# Designing a minibinder for Schistocephalus solidus 28S ribosomal protein S11

Target sequence (possibly a single domain of the protein): MNAVYGTQAFHELPIVHIYATRNNTKISLTDCNGRCLCGTTCGVEGFRNARKQTTVAAQTVGISIGLKAQKLGISTVRVKLRGLGLNRSTLSGMVLSGLKIVSLTDDTPINYGMGRRPKKTPRK

Starting binder, 66 residues: HLMEHLHMYKMIYEWLKEQLGNIEAYFDDENYYILIRASNEKDVIEMHLNNSKEQYELMKKWLQQQ

Predicted complex (target, then binder):
Amino acid sequence: MNAVYGTQAFHELPIVHIYATRNNTKISLTDCNGRCLCGTTCGVEGFRNARKQTTVAAQTVGISIGLKAQKLGISTVRVKLRGLGLNRSTLSGMVLSGLKIVSLTDDTPINYGMGRRPKKTPRK
Amino acid sequence: HLMEHLHMYKMIYEWLKEQLGNIEAYFDDENYYILIRASNEKDVIEMHLNNSKEQYELMKKWLQQQ
């Protein structure tokens, strides 16, 4: 049944979370409230060691999450990026799998890697 | 690290350009926030950048040259 509201509103869309480091890509699919629906990593997809750092590994992770989303009936997503990995390759994989991306948000903390402040008193 | 973060933004900008073609950038100098809106006749993707001041200034300068 195709109701007038057959697609979800923006705030109701599932979210793909890409957690990318130089050594690995981890991806999860959640509902709009952050409840995990599925996920994968380069290791789950069969990549090991330095191969996790390749564009192919990142793209494969993107394709895999898109296929998993389709099995759940999900075709349109928001994306949140955290970390400085091979995000372009992962995004391309998601598009290749048939996901429609409507939003990209960089969720990397502003003080990433610099978040500590000295709070200790000097020692004698 | 700053240069790596900036490089990642530029790579995603170019990816958006490849996907959709039309790109507009909107700047919030008060909050160091950048919105990049990529579109074509059918689709729109909005990219939301959360920046330090230094990263904001460098990325804004780069985007204004595109």

The site combines a target strand (S103 to D106), a helical surface (N87 to V95) and nearby loops. The binder's third strand pairs with the target backbone through E46 and H48, while its first helix lies against target L84, R88, L91, V95 and L104. Binder D43 and E18 form salt bridges with target K100 and R88, respectively.

All structures and effects on binding described here are computed predictions, not measurements. Each round tests a change against the incumbent, the best design so far.

## Round 1: E14Y

With E14Y, the binder is predicted to bind better. Binder E14, in the first helix, only grazes target R88, and the tyrosine has no lasting target contact, so the contacts do not explain the gain. The change is carried forward.

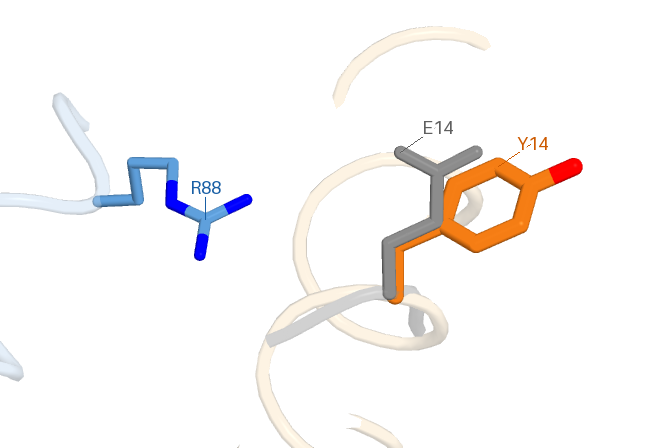
E14Y near target R88, with the old side chain in gray, the new one in orange and target residues in blue. Here and below, any dashes link polar atoms that lie close in one sampled model; the text goes by what most predictions agree on, which may be fewer bonds.

## Round 2: H5R

The predicted effect of H5R is negative. Binder H5, early in the first helix, rests against target L84 and T108 and hydrogen-bonds to D106. Arginine keeps that packing and reaches target I110, but trades the D106 bond for one to the backbone of P109. In this design, the trade appears to be a poor one. H5 stays.

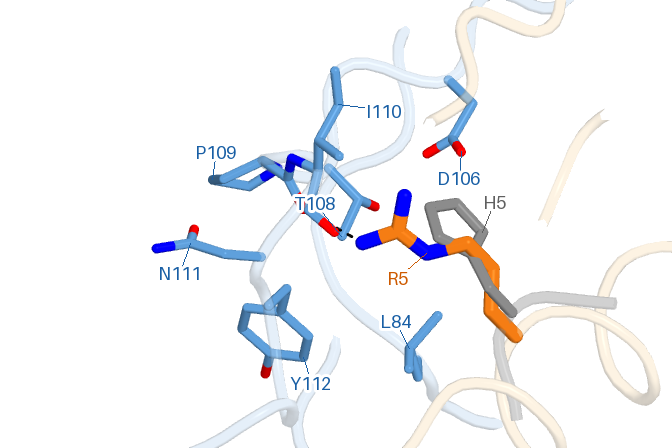
H5R with target L84, D106 and the loop from T108 to Y112.

## Round 3: Y9R

Y9R makes predicted binding stronger. Binder Y9, in the first helix, leans on target D106 and hydrogen-bonds to it. Arginine forms a salt bridge instead, and binder I12 gains packing against target R88. A positive charge probably suits the aspartate better than a neutral hydroxyl does. The incumbent now carries Y9R+E14Y.

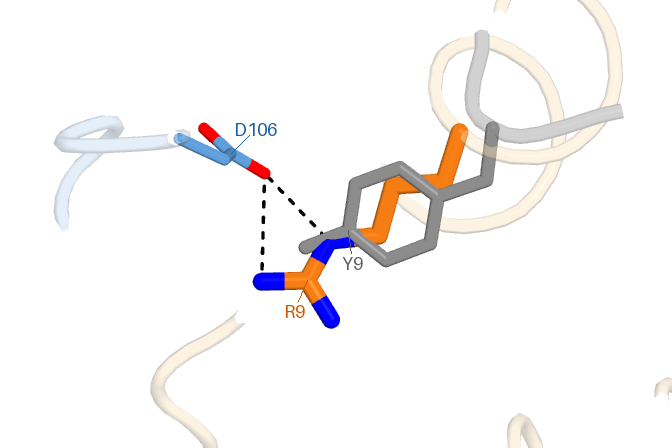
Y9R beside target D106.

## Round 4: E46A

The E46A variant is predicted to bind worse. Binder E46, in the third strand, makes backbone hydrogen bonds with target V102 and L104, and with alanine the V102 bond disappears. A side chain can influence backbone pairing, and alanine, which favors helices, may hold this stretch of strand less well. The change is dropped.

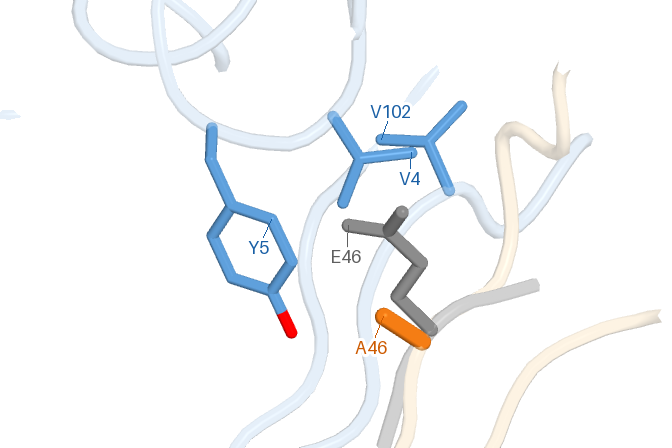
E46A with target V4, Y5 and V102.

## Round 5: I12V

Predicted binding is about the same with I12V. Binder I12, in the first helix, packs against target N87 and R88. Valine, one carbon smaller, only brushes target L81, N87, L91 and L104. The closer packing of isoleucine seems to contribute little, and the incumbent stands.

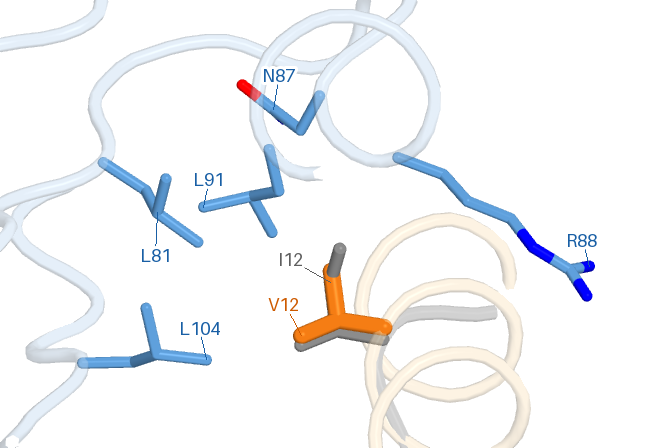
I12V among target L81, N87, R88, L91 and L104.

## Round 6: H1Y

For H1Y, the predicted effect is strongly negative. H1, at the binder's N-terminus, has only glancing contact with target Y112 and M114. Tyrosine settles against target L84, I110 and Y112 and hydrogen-bonds to the backbone of P109. These added contacts do not account for the loss, but they show that a fuller interface need not be a better one. H1 is kept.

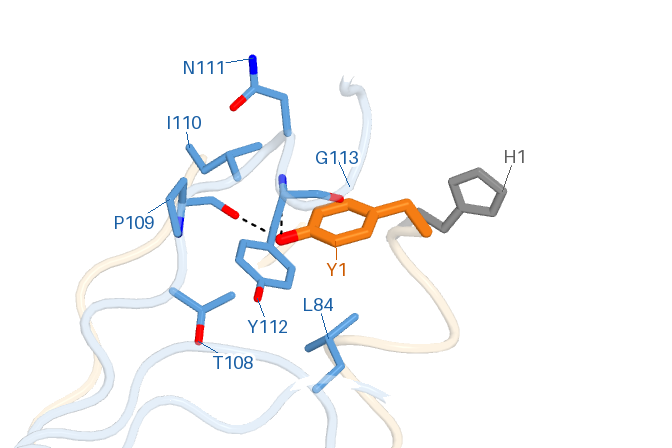
H1Y with target L84 and the loop from T108 to G113.

## Round 7: E46M

E46M leaves predicted binding essentially unchanged. Like glutamate, methionine maintains the binder strand's backbone bonds to target V102 and L104. Set beside the alanine result, this suggests that a longer side chain supports the pairing and that its charge is dispensable. The incumbent keeps E46.

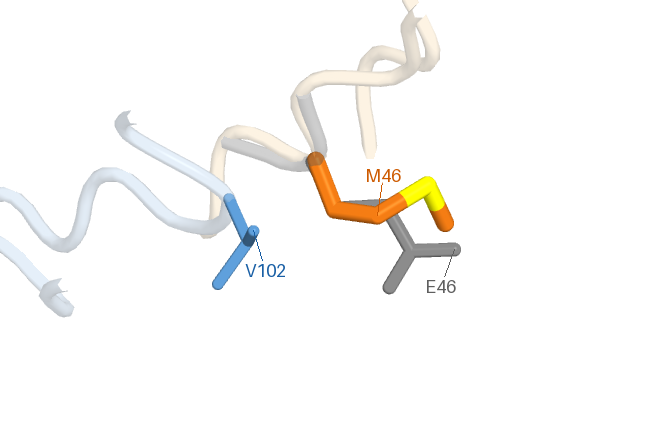
E46M next to target V102.

## Round 8: H5F

Predicted binding is weaker with H5F. Phenylalanine preserves the packing on target L84 and T108, but its ring has no polar atom to hydrogen-bond with D106, a likely reason for the loss. Contact with target I110 also passes from binder S52 to N50. The change is not kept.

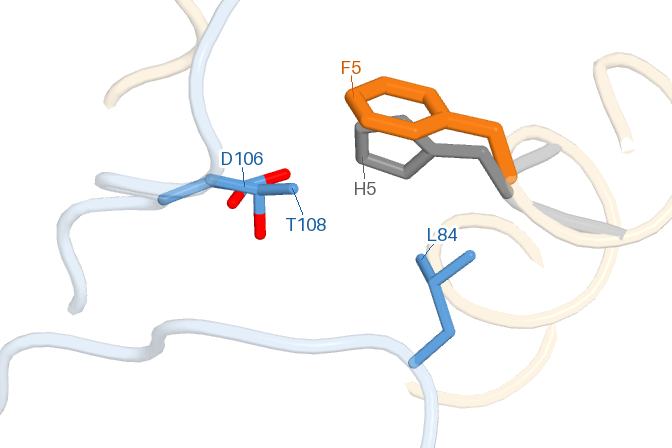
H5F with target L84, D106 and T108, the old binder overlaid on the new pose.

## Round 9: H5R

H5R, now in a binder carrying R9, has a roughly neutral predicted effect. Arginine again packs on target L84 and T108 and gives up the D106 bond, this time hydrogen-bonding to the backbone of T108, P109 and I110. Binder M8, M11 and I12 pick up target L86, while I12 leaves target N87 and R88, and binder S52 leaves target I110.

The more extensive backbone bonding, or R9's hold on target D106, may offset the cost seen in round 2. The same change can evidently fare differently in a different background. H5 remains in the incumbent.

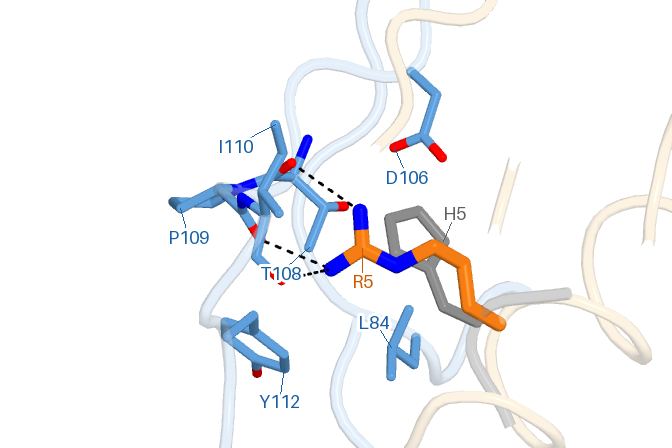
H5R with target L84, D106, T108, P109, I110 and Y112.

## Round 10: L49R

The binder is predicted to bind much worse with L49R. Binder L49, in the third strand, makes only marginal contact with target D106. Arginine packs on target T105 without forming a salt bridge to D106, and the binder shifts on the target. Binder I12 moves from target N87 and R88 to L81, binder M8 meets target D106, and binder I45 loses target I101.

Leucine may help seat the strand in a way that a long, charged side chain cannot. The change is discarded.

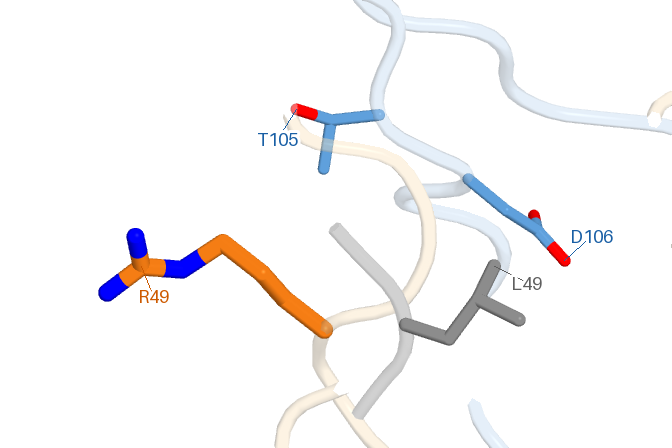
L49R beside target T105 and D106.

## Round 11: Q19L

Q19L makes no appreciable difference to predicted binding. At this position in the binder's first helix, glutamine and leucine alike just skim target V95, so the added hydrophobicity probably has little to act on. Binder H1 gains contact with target G113, and binder I12 with target L91, to no clear benefit. Q19 stays.

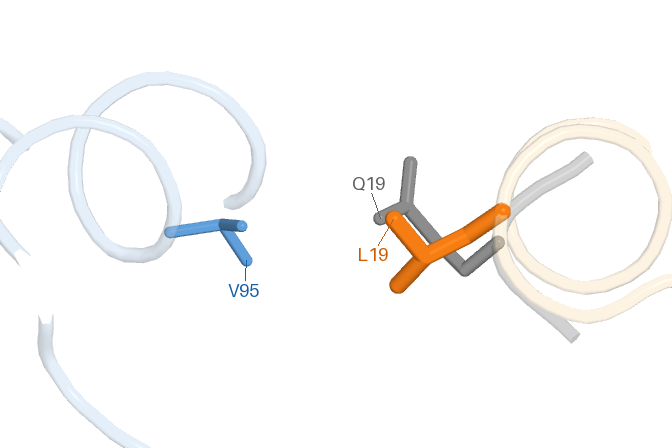
Q19L near target V95.

## Round 12: R9H

R9H weakens predicted binding. The salt bridge from binder R9 to target D106 becomes a hydrogen bond, and binder S52 loses its packing on target I110. Histidine is shorter than arginine and mostly uncharged at neutral pH. Both it and tyrosine hydrogen-bond to D106 yet trail arginine, which points to charge pairing as the advantage. R9 is retained.

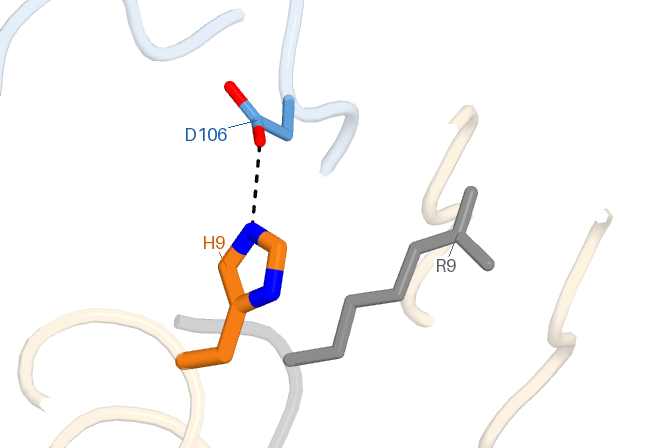
R9H beside target D106.

## Round 13: M47Q

With M47Q, the predicted effect is negative. Binder M47, in the third strand, packs against target L104, and so does glutamine. The side chains are similar in length, but a polar amide is probably a poorer neighbor for leucine than methionine's nonpolar thioether. The incumbent is unchanged.

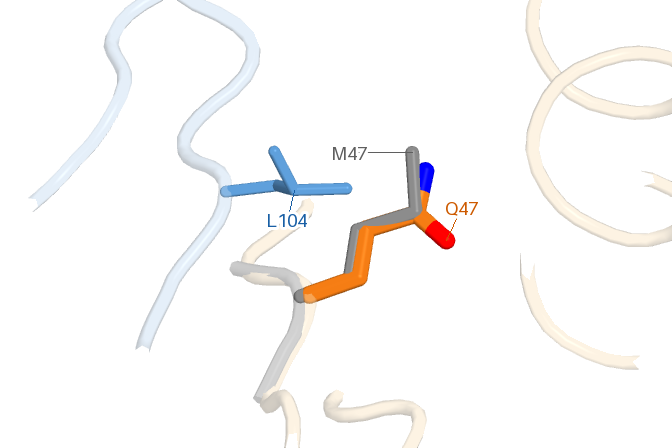
M47Q against target L104.

## Round 14: E46Q

The E46Q variant is predicted to bind about as well as the incumbent. Glutamine removes the charge, keeps the length and preserves the backbone bonds to target V102 and L104. This agrees with the methionine result: the long side chains tried here all sustain the pairing, whatever their polarity. E46 is left in place.

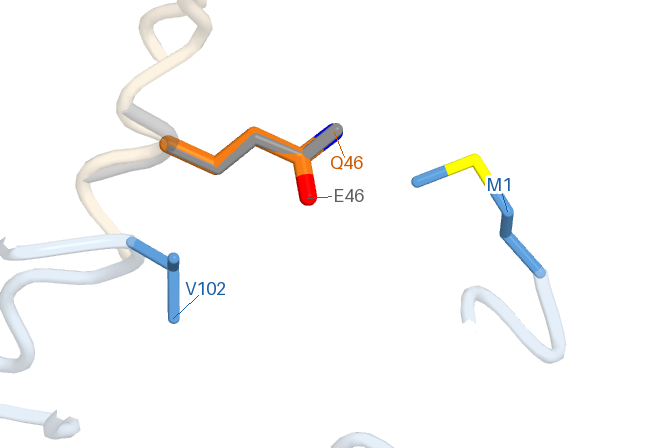
E46Q with target M1 and V102.

## Round 15: M47I

Predicted binding is far weaker with M47I. Isoleucine still contacts target L104, but binder L16 no longer does. Binder I12 also loses target N87 and R88 and, along with binder M11, meets target L86 instead.

Branching close to the backbone may disturb the way the binder's helix and strand close around target L104. Together with the glutamine result, this suggests that position 47 needs methionine's flexible shape as well as its hydrophobicity. M47 is kept.

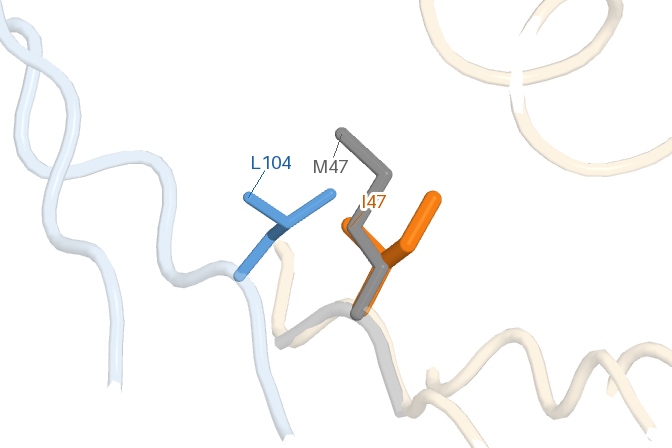
M47I against target L104.

## Round 16: M8F

M8F is predicted to make the binder bind worse. Binder M8, in the first helix, rests on target L84. Phenylalanine extends that contact to target L81 and N87, while binder S52 loses target I110. The rigid ring may fit less comfortably than methionine, though the contacts offer no clear cause. The change is not adopted.

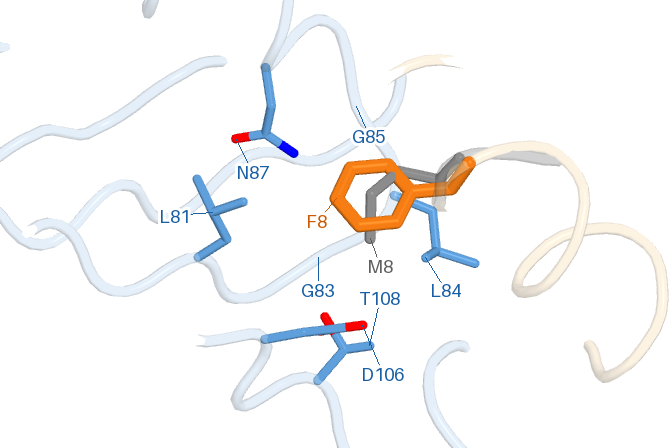
M8F with target L81, G83, L84, G85, N87, D106 and T108.

## The best design

The best design is Y9R+E14Y. It is predicted to bind far better than the starting binder, and its interface is modelled with confidence.

Final sequence: HLMEHLHMRKMIYYWLKEQLGNIEAYFDDENYYILIRASNEKDVIEMHLNNSKEQYELMKKWLQQQ

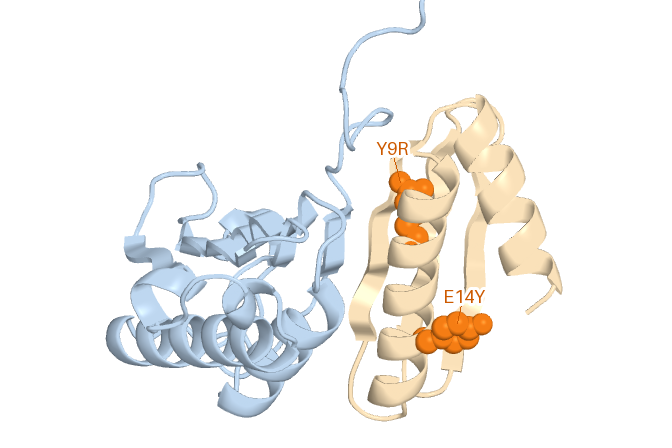
The whole final complex, with the target in pale blue, the binder in pale orange and the side chains that differ from the start as orange spheres.

## What this target wants from a binder

The predictions favor a strand that pairs with the target backbone at V102, L104 and D106, here through binder positions 46 and 48. Position 46 accepts glutamate, glutamine or methionine. Target L104 is best covered by a flexible, nonpolar methionine at binder position 47, with binder I45 and L16 alongside.

Target D106 is the main polar anchor. The predictions favor arginine at binder position 9 for a salt bridge and histidine at position 5 for a hydrogen bond, although arginine at 5 is tolerated once R9 is present. Methionine is preferred at binder position 8, against target L84. Tyrosine is favored over glutamate at position 14 for reasons the contacts leave open, while positions 12 and 19 tolerate valine and leucine, respectively.

Binder W15 lies against target R88, L91 and V95 and hydrogen-bonds to S92, and the salt bridges from binder E18 and D43 persist. These residues are never varied, so their importance is untested.

The predictions weigh most heavily against tyrosine at binder position 1, isoleucine at 47 and arginine at 49. They also disfavor phenylalanine at 5 or 8, histidine at 9, alanine at 46 and glutamine at 47. Overall, they favor matching the charge of target D106 and preserving the fit around target L104 over adding bulk to reach more of the surface.